Designing a minibinder for a leucine zipper domain-containing protein

The target, a leucine zipper domain-containing protein from Gammaproteobacteria (possibly one domain of it): MNSHKHARLTPMGRALLVSRVLEMGWTVVAASHAAGISCRTGYKWLARFKAEGPSGLLDRSSRPRRMPRAMSAEEQSNLELLRRQRWPLWRIAMRAGRGMGTVSRCMKRLGLSRLASLEP

The starting binder, a helical design of 69 residues: MTPIERLERRFEEIRDLFRSGRPDRAAAQDLLHEIGEAYASATDDEDAKRAFQLYVKLLAIIEADAASQ

Computed backbone of the complex, before any changes:
């Protein structure tokens, strides 16, 4: 199977593509070609990985749902501690099991959206 | 034993169960989640790389098993 339009990547294939680019230094073009997908699709999986981490590579039916519940004060305090350690928002979201939007809104309420607002 | 070494050992145990025809599919899913969390919390690039390599290997086992069912 070598046509870019005739293959659908499984979660393993998506993870392998990301590993080749980020760990092995392959170009997106080369990794996408090896996976039998278009470069546009390859860039989409990389972007999804950067936004959601490893869980973003799973089929939607295999992913945990976004937690719809409101964030407790204790939970918010834990996220604040991570942000004050200069964690990027995507890493905080992944650790907390929360969506990027939820974490971003939480950090905005706390005045921690930009790392420049933290002690140098 | 480091956290990533512990996950690698659990992977070997789960892989051996799949190879022996005694797959523990719930444990495999639990491990997949834990490896993803280890990647997210890794503070060292080498640990992150090891975690993601393990993630790919475990997905391959899970998918091969699902295809054989």

The site on the target is mostly helical. It includes the stretch from Thr10 to Glu23, the region from Phe49 to Leu58, and a patch around Trp90, Arg91, Met94 and Arg95. All structures and binding outcomes here are computer predictions, not measurements. The starting binder, which has no reliable modelled placement on the target, is the first running best.

1. Here p.Tyr39Arg, in the binder's second helix, is examined. Predicted binding is diminished by it. The swap trades an aromatic ring for a flexible, positively charged chain. Neither version docks reliably, so contacts cannot explain the decline.

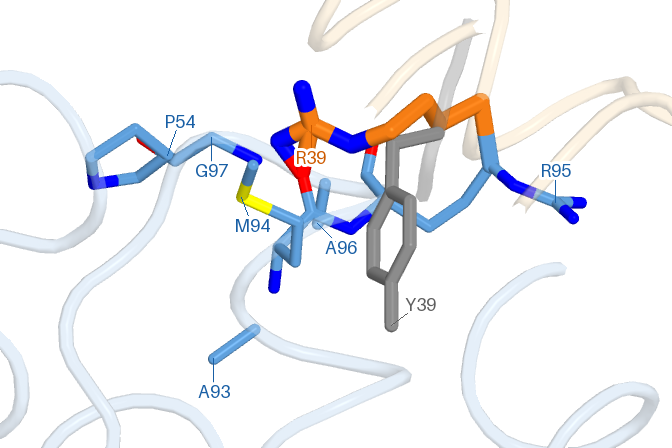
Superposed close-up of p.Tyr39Arg near target Pro54, Met94 and Arg95, with the old side chain gray, the new one orange and target residues blue. Dashes in these pictures mark polar contacts in a single prediction; the discussion ignores those that don't recur across predictions.

2. Bottom line on p.Leu59Trp + p.Glu63Phe: poorer predicted binding. Both swaps put large aromatic groups on the binder's third helix, and one removes a negative charge. The binder still finds no settled position, and the effects of the two cannot be separated.

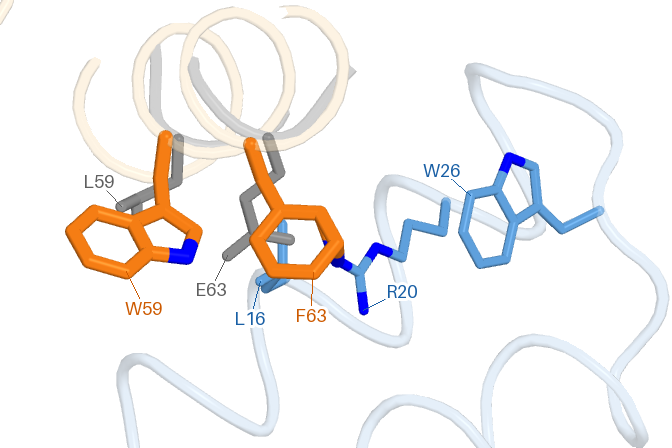
Superposed close-up of p.Leu59Trp + p.Glu63Phe with target Leu16, Arg20 and Trp26.

3. Once p.Tyr39Ile is made, the binder is expected to grip the target more loosely than the running best does. A branched hydrocarbon, like arginine before it, fails to improve on tyrosine. With docking still uncertain, there are no dependable contacts to interpret.

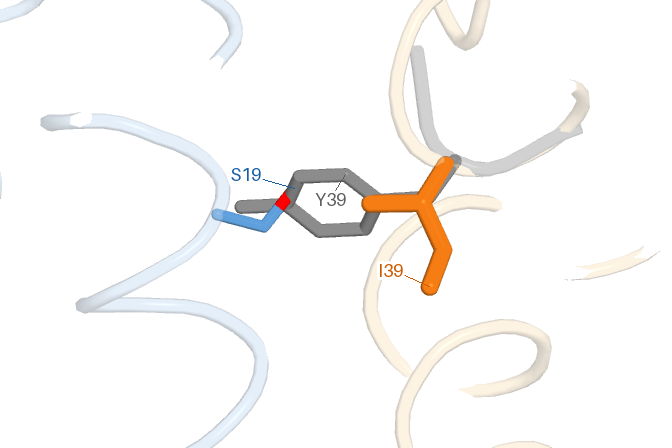
Superposed close-up of p.Tyr39Ile with target Ser19.

4. Here p.Tyr55Phe, in the third helix, is examined. Predicted binding is greatly enhanced by it. The binder now takes up a well-defined position, with Phe55 against the target's Pro54 and Leu58. The swap removes only a hydroxyl group, which is probably costly to bury against these nonpolar side chains because it would give up hydrogen bonds to water. This candidate becomes the running best.

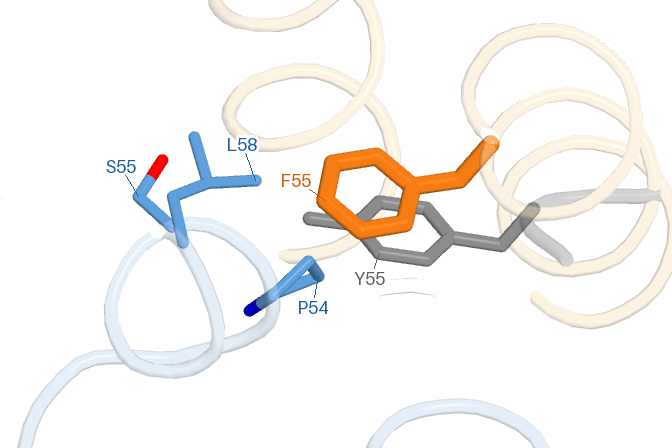
Close-up of p.Tyr55Phe with target Pro54, Ser55 and Leu58.

5. Bottom line on p.Ala40Ile + p.Glu63Trp: much poorer predicted binding. In the running best, Ala40 of the second helix has no consistent contact. Glu63 lies against the target's Thr10 and Met12, hydrogen bonding to Thr10 and to the Met12 backbone. After the swaps, reliable docking is lost. Tryptophan cannot accept hydrogen bonds as a carboxylate does, making it the likelier cause, though isoleucine may contribute.

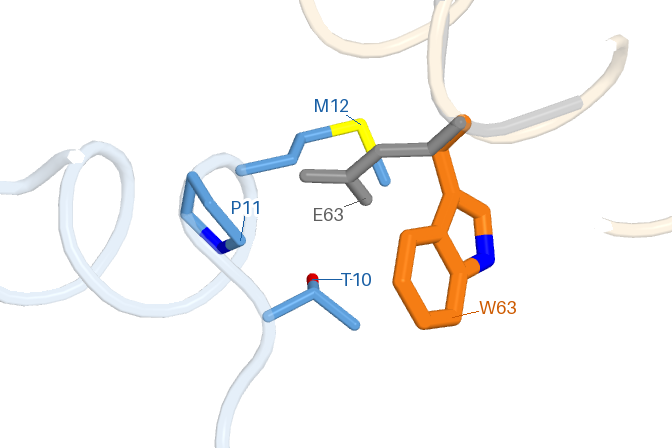
Superposed close-up of p.Glu63Trp with target Thr10, Pro11 and Met12.

6. Once p.Tyr39Trp is made, the binder is expected to hold the target more loosely than the running best does. Tyr39 rests against the target's Phe49 and Pro54. Tryptophan keeps these neighbours and also reaches the target's Met94, but the binder shifts. The larger ring may disturb the fit, so an added contact need not be a gain.

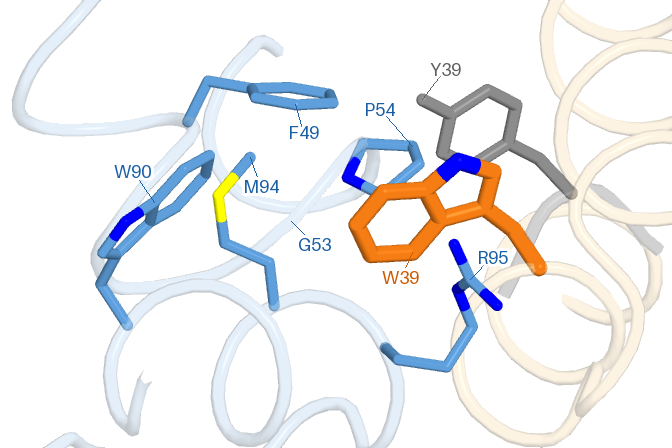
Close-up of p.Tyr39Trp with target Phe49, Pro54 and Met94.

7. Here p.Leu59Asp is examined. Predicted binding is sharply diminished by it. Leu59 covers the target's Pro11 and Met12, whereas the aspartate version has no dependable placement. A short, charged side chain presumably both gives up the hydrophobic contact and resists burial on this surface.

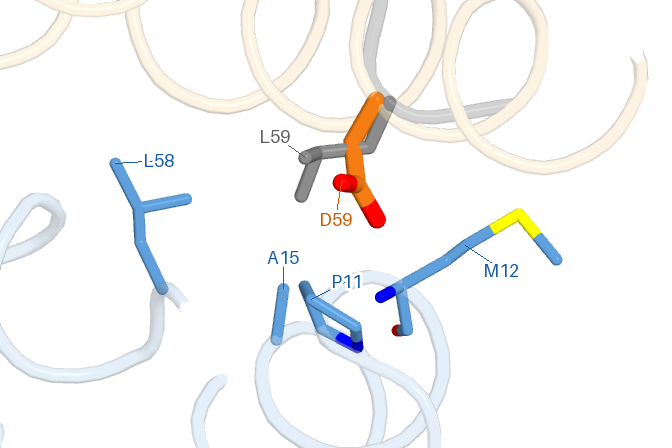
Superposed close-up of p.Leu59Asp with target Pro11, Met12 and Ala15.

8. Bottom line on p.Tyr39Val + p.Thr43Tyr: poorer predicted binding. Valine still touches the target's Pro54 but no longer reaches Phe49, and the binder moves. Position 43, in a binder loop, makes no lasting contact before or after. The lost ring contact is a plausible cause, although the pairing leaves that unproven.

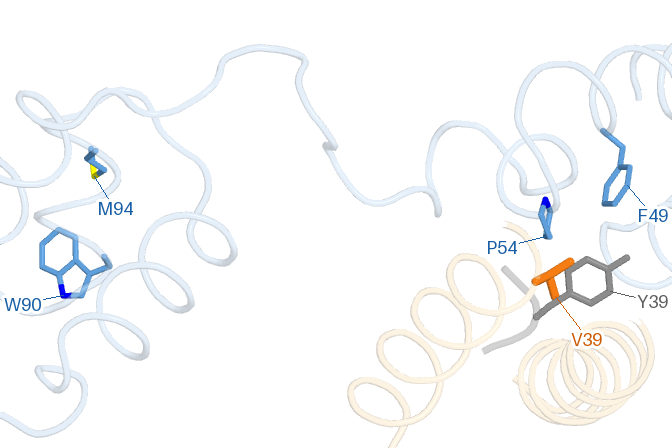
Close-up of p.Tyr39Val with target Phe49, Pro54 and Met94.

9. Once p.Glu63Arg is made, the binder is expected to grip the target far more loosely than the running best does. The docked arrangement becomes uncertain, and with it the hydrogen bonds to the target's Thr10 and Met12. Arginine reverses the charge and offers donors where glutamate offers acceptors. Since this swap stands alone, it shows that position 63 itself matters to the prediction.

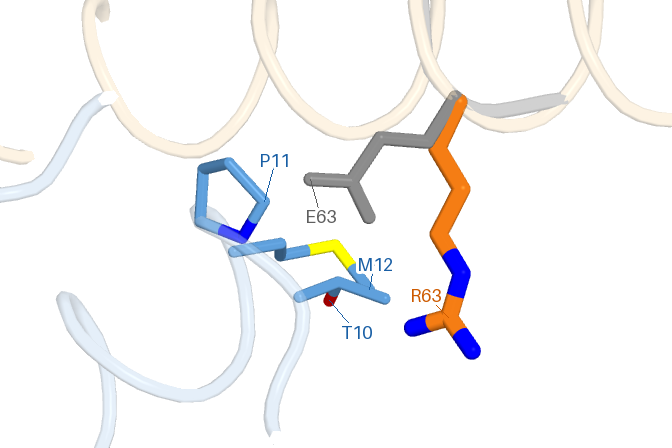
Superposed close-up of p.Glu63Arg with target Thr10, Pro11 and Met12.

10. Here p.Phe55Leu is examined. Predicted binding is strongly diminished by it. Phenylalanine spans the target's Pro54 and Leu58, but with leucine the binder no longer settles in place. Being nonpolar is apparently not enough, and the flat shape or reach of the ring may matter too.

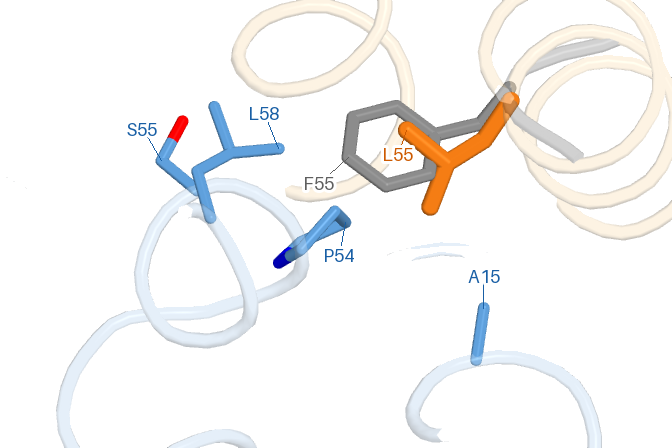
Superposed close-up of p.Phe55Leu with target Pro54, Ser55 and Leu58.

11. Bottom line on p.Phe52Val: much poorer predicted binding. Phe52, on the third helix, sits among the target's Ala15, Val18, Ser19, Phe49, Pro54 and Leu57, bridging separate stretches of that chain. With valine there is no trustworthy docking. The small side chain probably leaves this largely hydrophobic pocket unfilled.

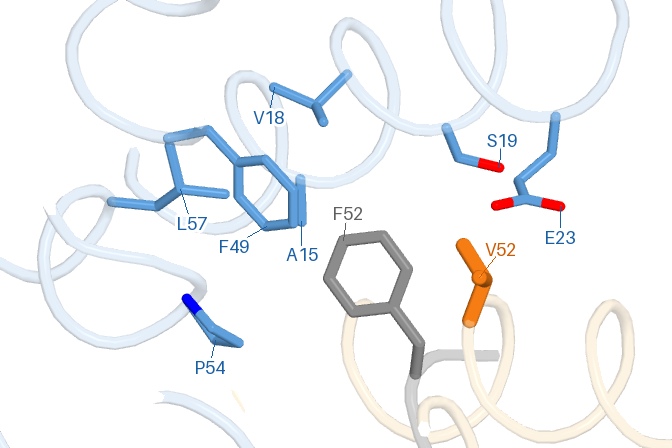
Close-up of p.Phe52Val with target Ala15, Val18, Ser19, Phe49, Pro54 and Leu57.

12. Once p.Leu32Gln + p.Glu63Ala is made, the binder is expected to hold the target much more loosely than the running best does. Leu32, on the second helix, ordinarily meets the target's Leu58, and glutamine makes that spot polar. Alanine removes the group that bonds to the target's Thr10 and Met12. The binder loses its defined position, and either swap or both could be responsible.

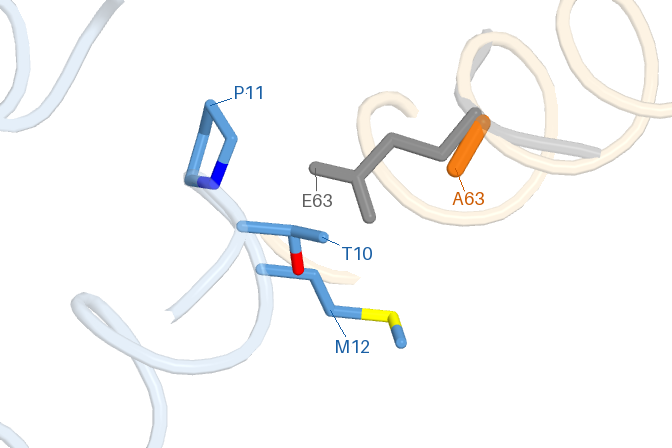
Superposed close-up of p.Glu63Ala with target Thr10, Pro11 and Met12.

13. Here p.Ser41Trp + p.Leu59Trp is examined. Predicted binding is greatly diminished by the pair. Ser41, on the second helix, has no regular partner, while Leu59 fits against the target's Pro11 and Met12. With both tryptophans, docking is unreliable. Crowding at position 59 is a reasonable inference, but an effect at 41 cannot be excluded.

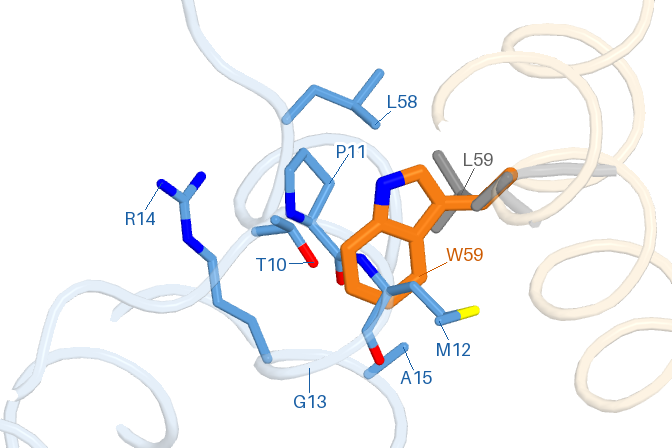
Superposed close-up of p.Leu59Trp with target Pro11, Met12 and Ala15.

14. Bottom line on p.Phe55Ser: poorer predicted binding. Serine keeps the target's Pro54 but loses Leu58, and the binder repositions. Its Gln29 gains a hydrogen bond to the backbone of target Ser62 and touches target Pro64, while its Leu32 meets target Pro54. Meanwhile, binder Tyr39, Phe52 and Leu59 lose contact with target Pro54, Leu57 and Met12, respectively. The new contacts may partly compensate, which could be why serine costs less than leucine.

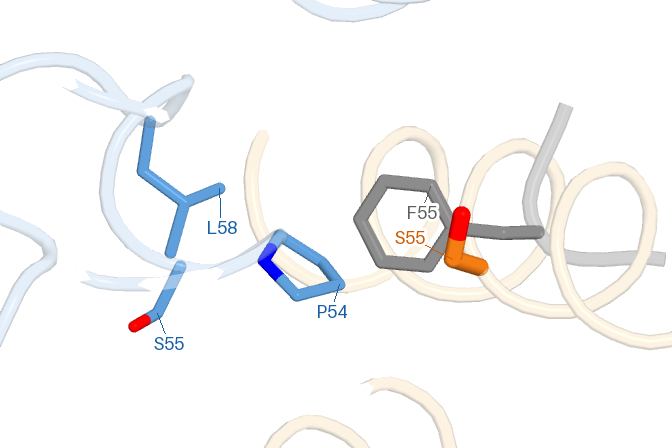
Close-up of p.Phe55Ser with target Pro54, Ser55 and Leu58.

15. Once p.Val56Met is made, the binder is expected to grip the target more tightly than the running best does. Val56, on the third helix, touches only the target's Ala15. Methionine keeps that contact and extends to the target's Met12 as the binder adjusts its position. A longer, flexible side chain seems to cover this nonpolar surface better. The swap joins Phe55 in the new running best.

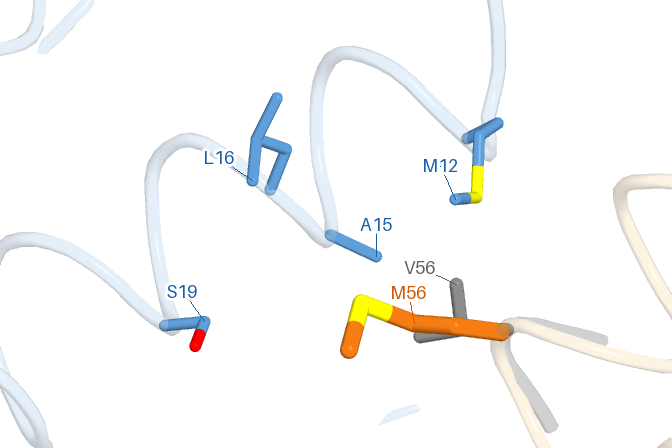
Close-up of p.Val56Met with target Met12, Ala15 and Leu16.

16. Here p.Glu63Asp is examined. Predicted binding is diminished by it. Aspartate retains the hydrogen bond to the target's Thr10, but loses the bond to the Met12 backbone and the close fit against both residues. A new contact between binder Met56 and target Ser19 does not make up the difference. The charge is unchanged, so glutamate's extra methylene probably supplies the necessary reach.

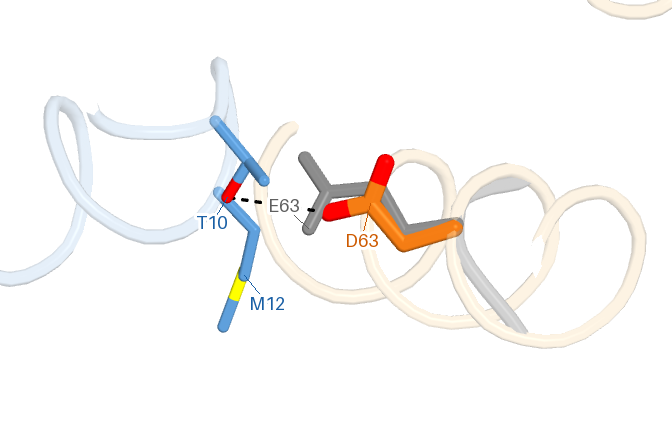
Superposed close-up of p.Glu63Asp with target Thr10 and Met12.

17. Bottom line on p.Glu37Arg + p.Ala40Val: improved predicted binding. Both positions lie on the second helix. In the current running best, Ala40 touches the target's Met94, and valine keeps that contact with more nonpolar surface. Position 37 has no persistent partner either way, though its charge reversal could act indirectly. The contacts do not settle which swap helps, and both are carried forward.

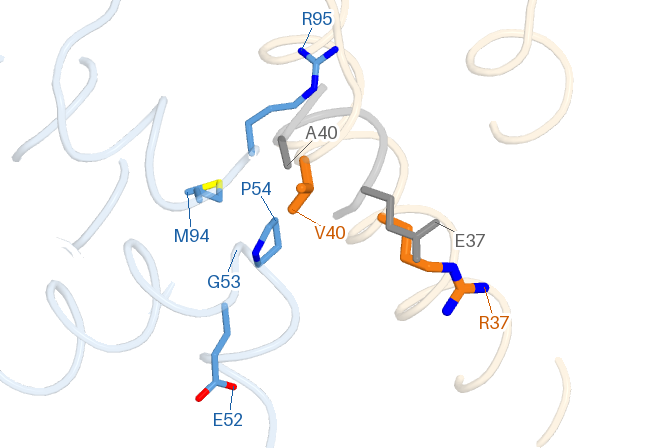
Close-up of p.Glu37Arg + p.Ala40Val with target Glu52, Pro54, Met94 and Arg95.

The best design overall is candidate 17, which carries p.Glu37Arg + p.Ala40Val + p.Tyr55Phe + p.Val56Met. It has a confidently modelled interface and is predicted to bind far better than the starting binder.

Its sequence: MTPIERLERRFEEIRDLFRSGRPDRAAAQDLLHEIGRAYVSATDDEDAKRAFQLFMKLLAIIEADAASQ

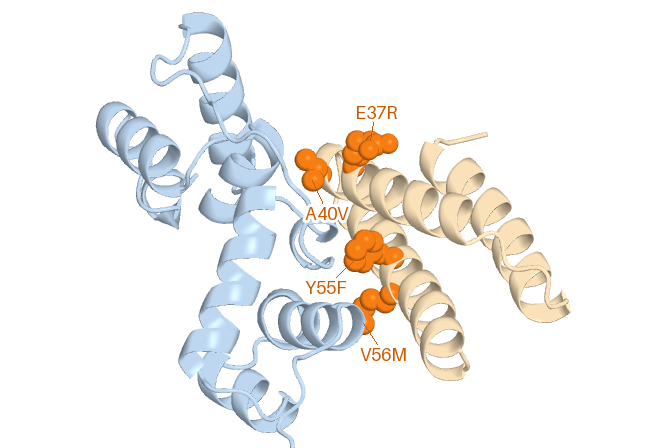
The whole final complex, with the target pale blue, the binder pale orange and the side chains that differ from the start as orange spheres.

Against this target, the predictions favor a closely fitted hydrophobic face on the binder's third helix. Phe52 fills the pocket formed by target Ala15, Val18, Ser19, Phe49 and Pro54, and Phe55 lays a ring without a hydroxyl against target Pro54 and Leu58. A long, flexible Met56 covers target Met12, Ala15 and Leu16, and a medium-sized Leu59 meets target Pro11 and Met12. At the edge of this face, Glu63 provides an acceptor long enough to reach both target Thr10 and the Met12 backbone.

On the second helix, tyrosine is favored at 39, beside target Phe49, Pro54 and Met94. Val40 also meets target Met94, though its benefit is seen only together with Arg37. Binder Leu32 and His33 rest on target Leu58, the Ala42 backbone hydrogen bonds to target Arg95, and Asp45 forms a salt bridge with target Arg91. None of these last positions is tested alone.

The predictions argue against shrinking the ring at 52, using tyrosine, leucine or serine at 55, placing an acidic group at 59, and shortening or reversing the charged side chain at 63. Added bulk also deserves caution: tryptophan fares worse at 39, as does every combination with a large aromatic residue at 59 or 63.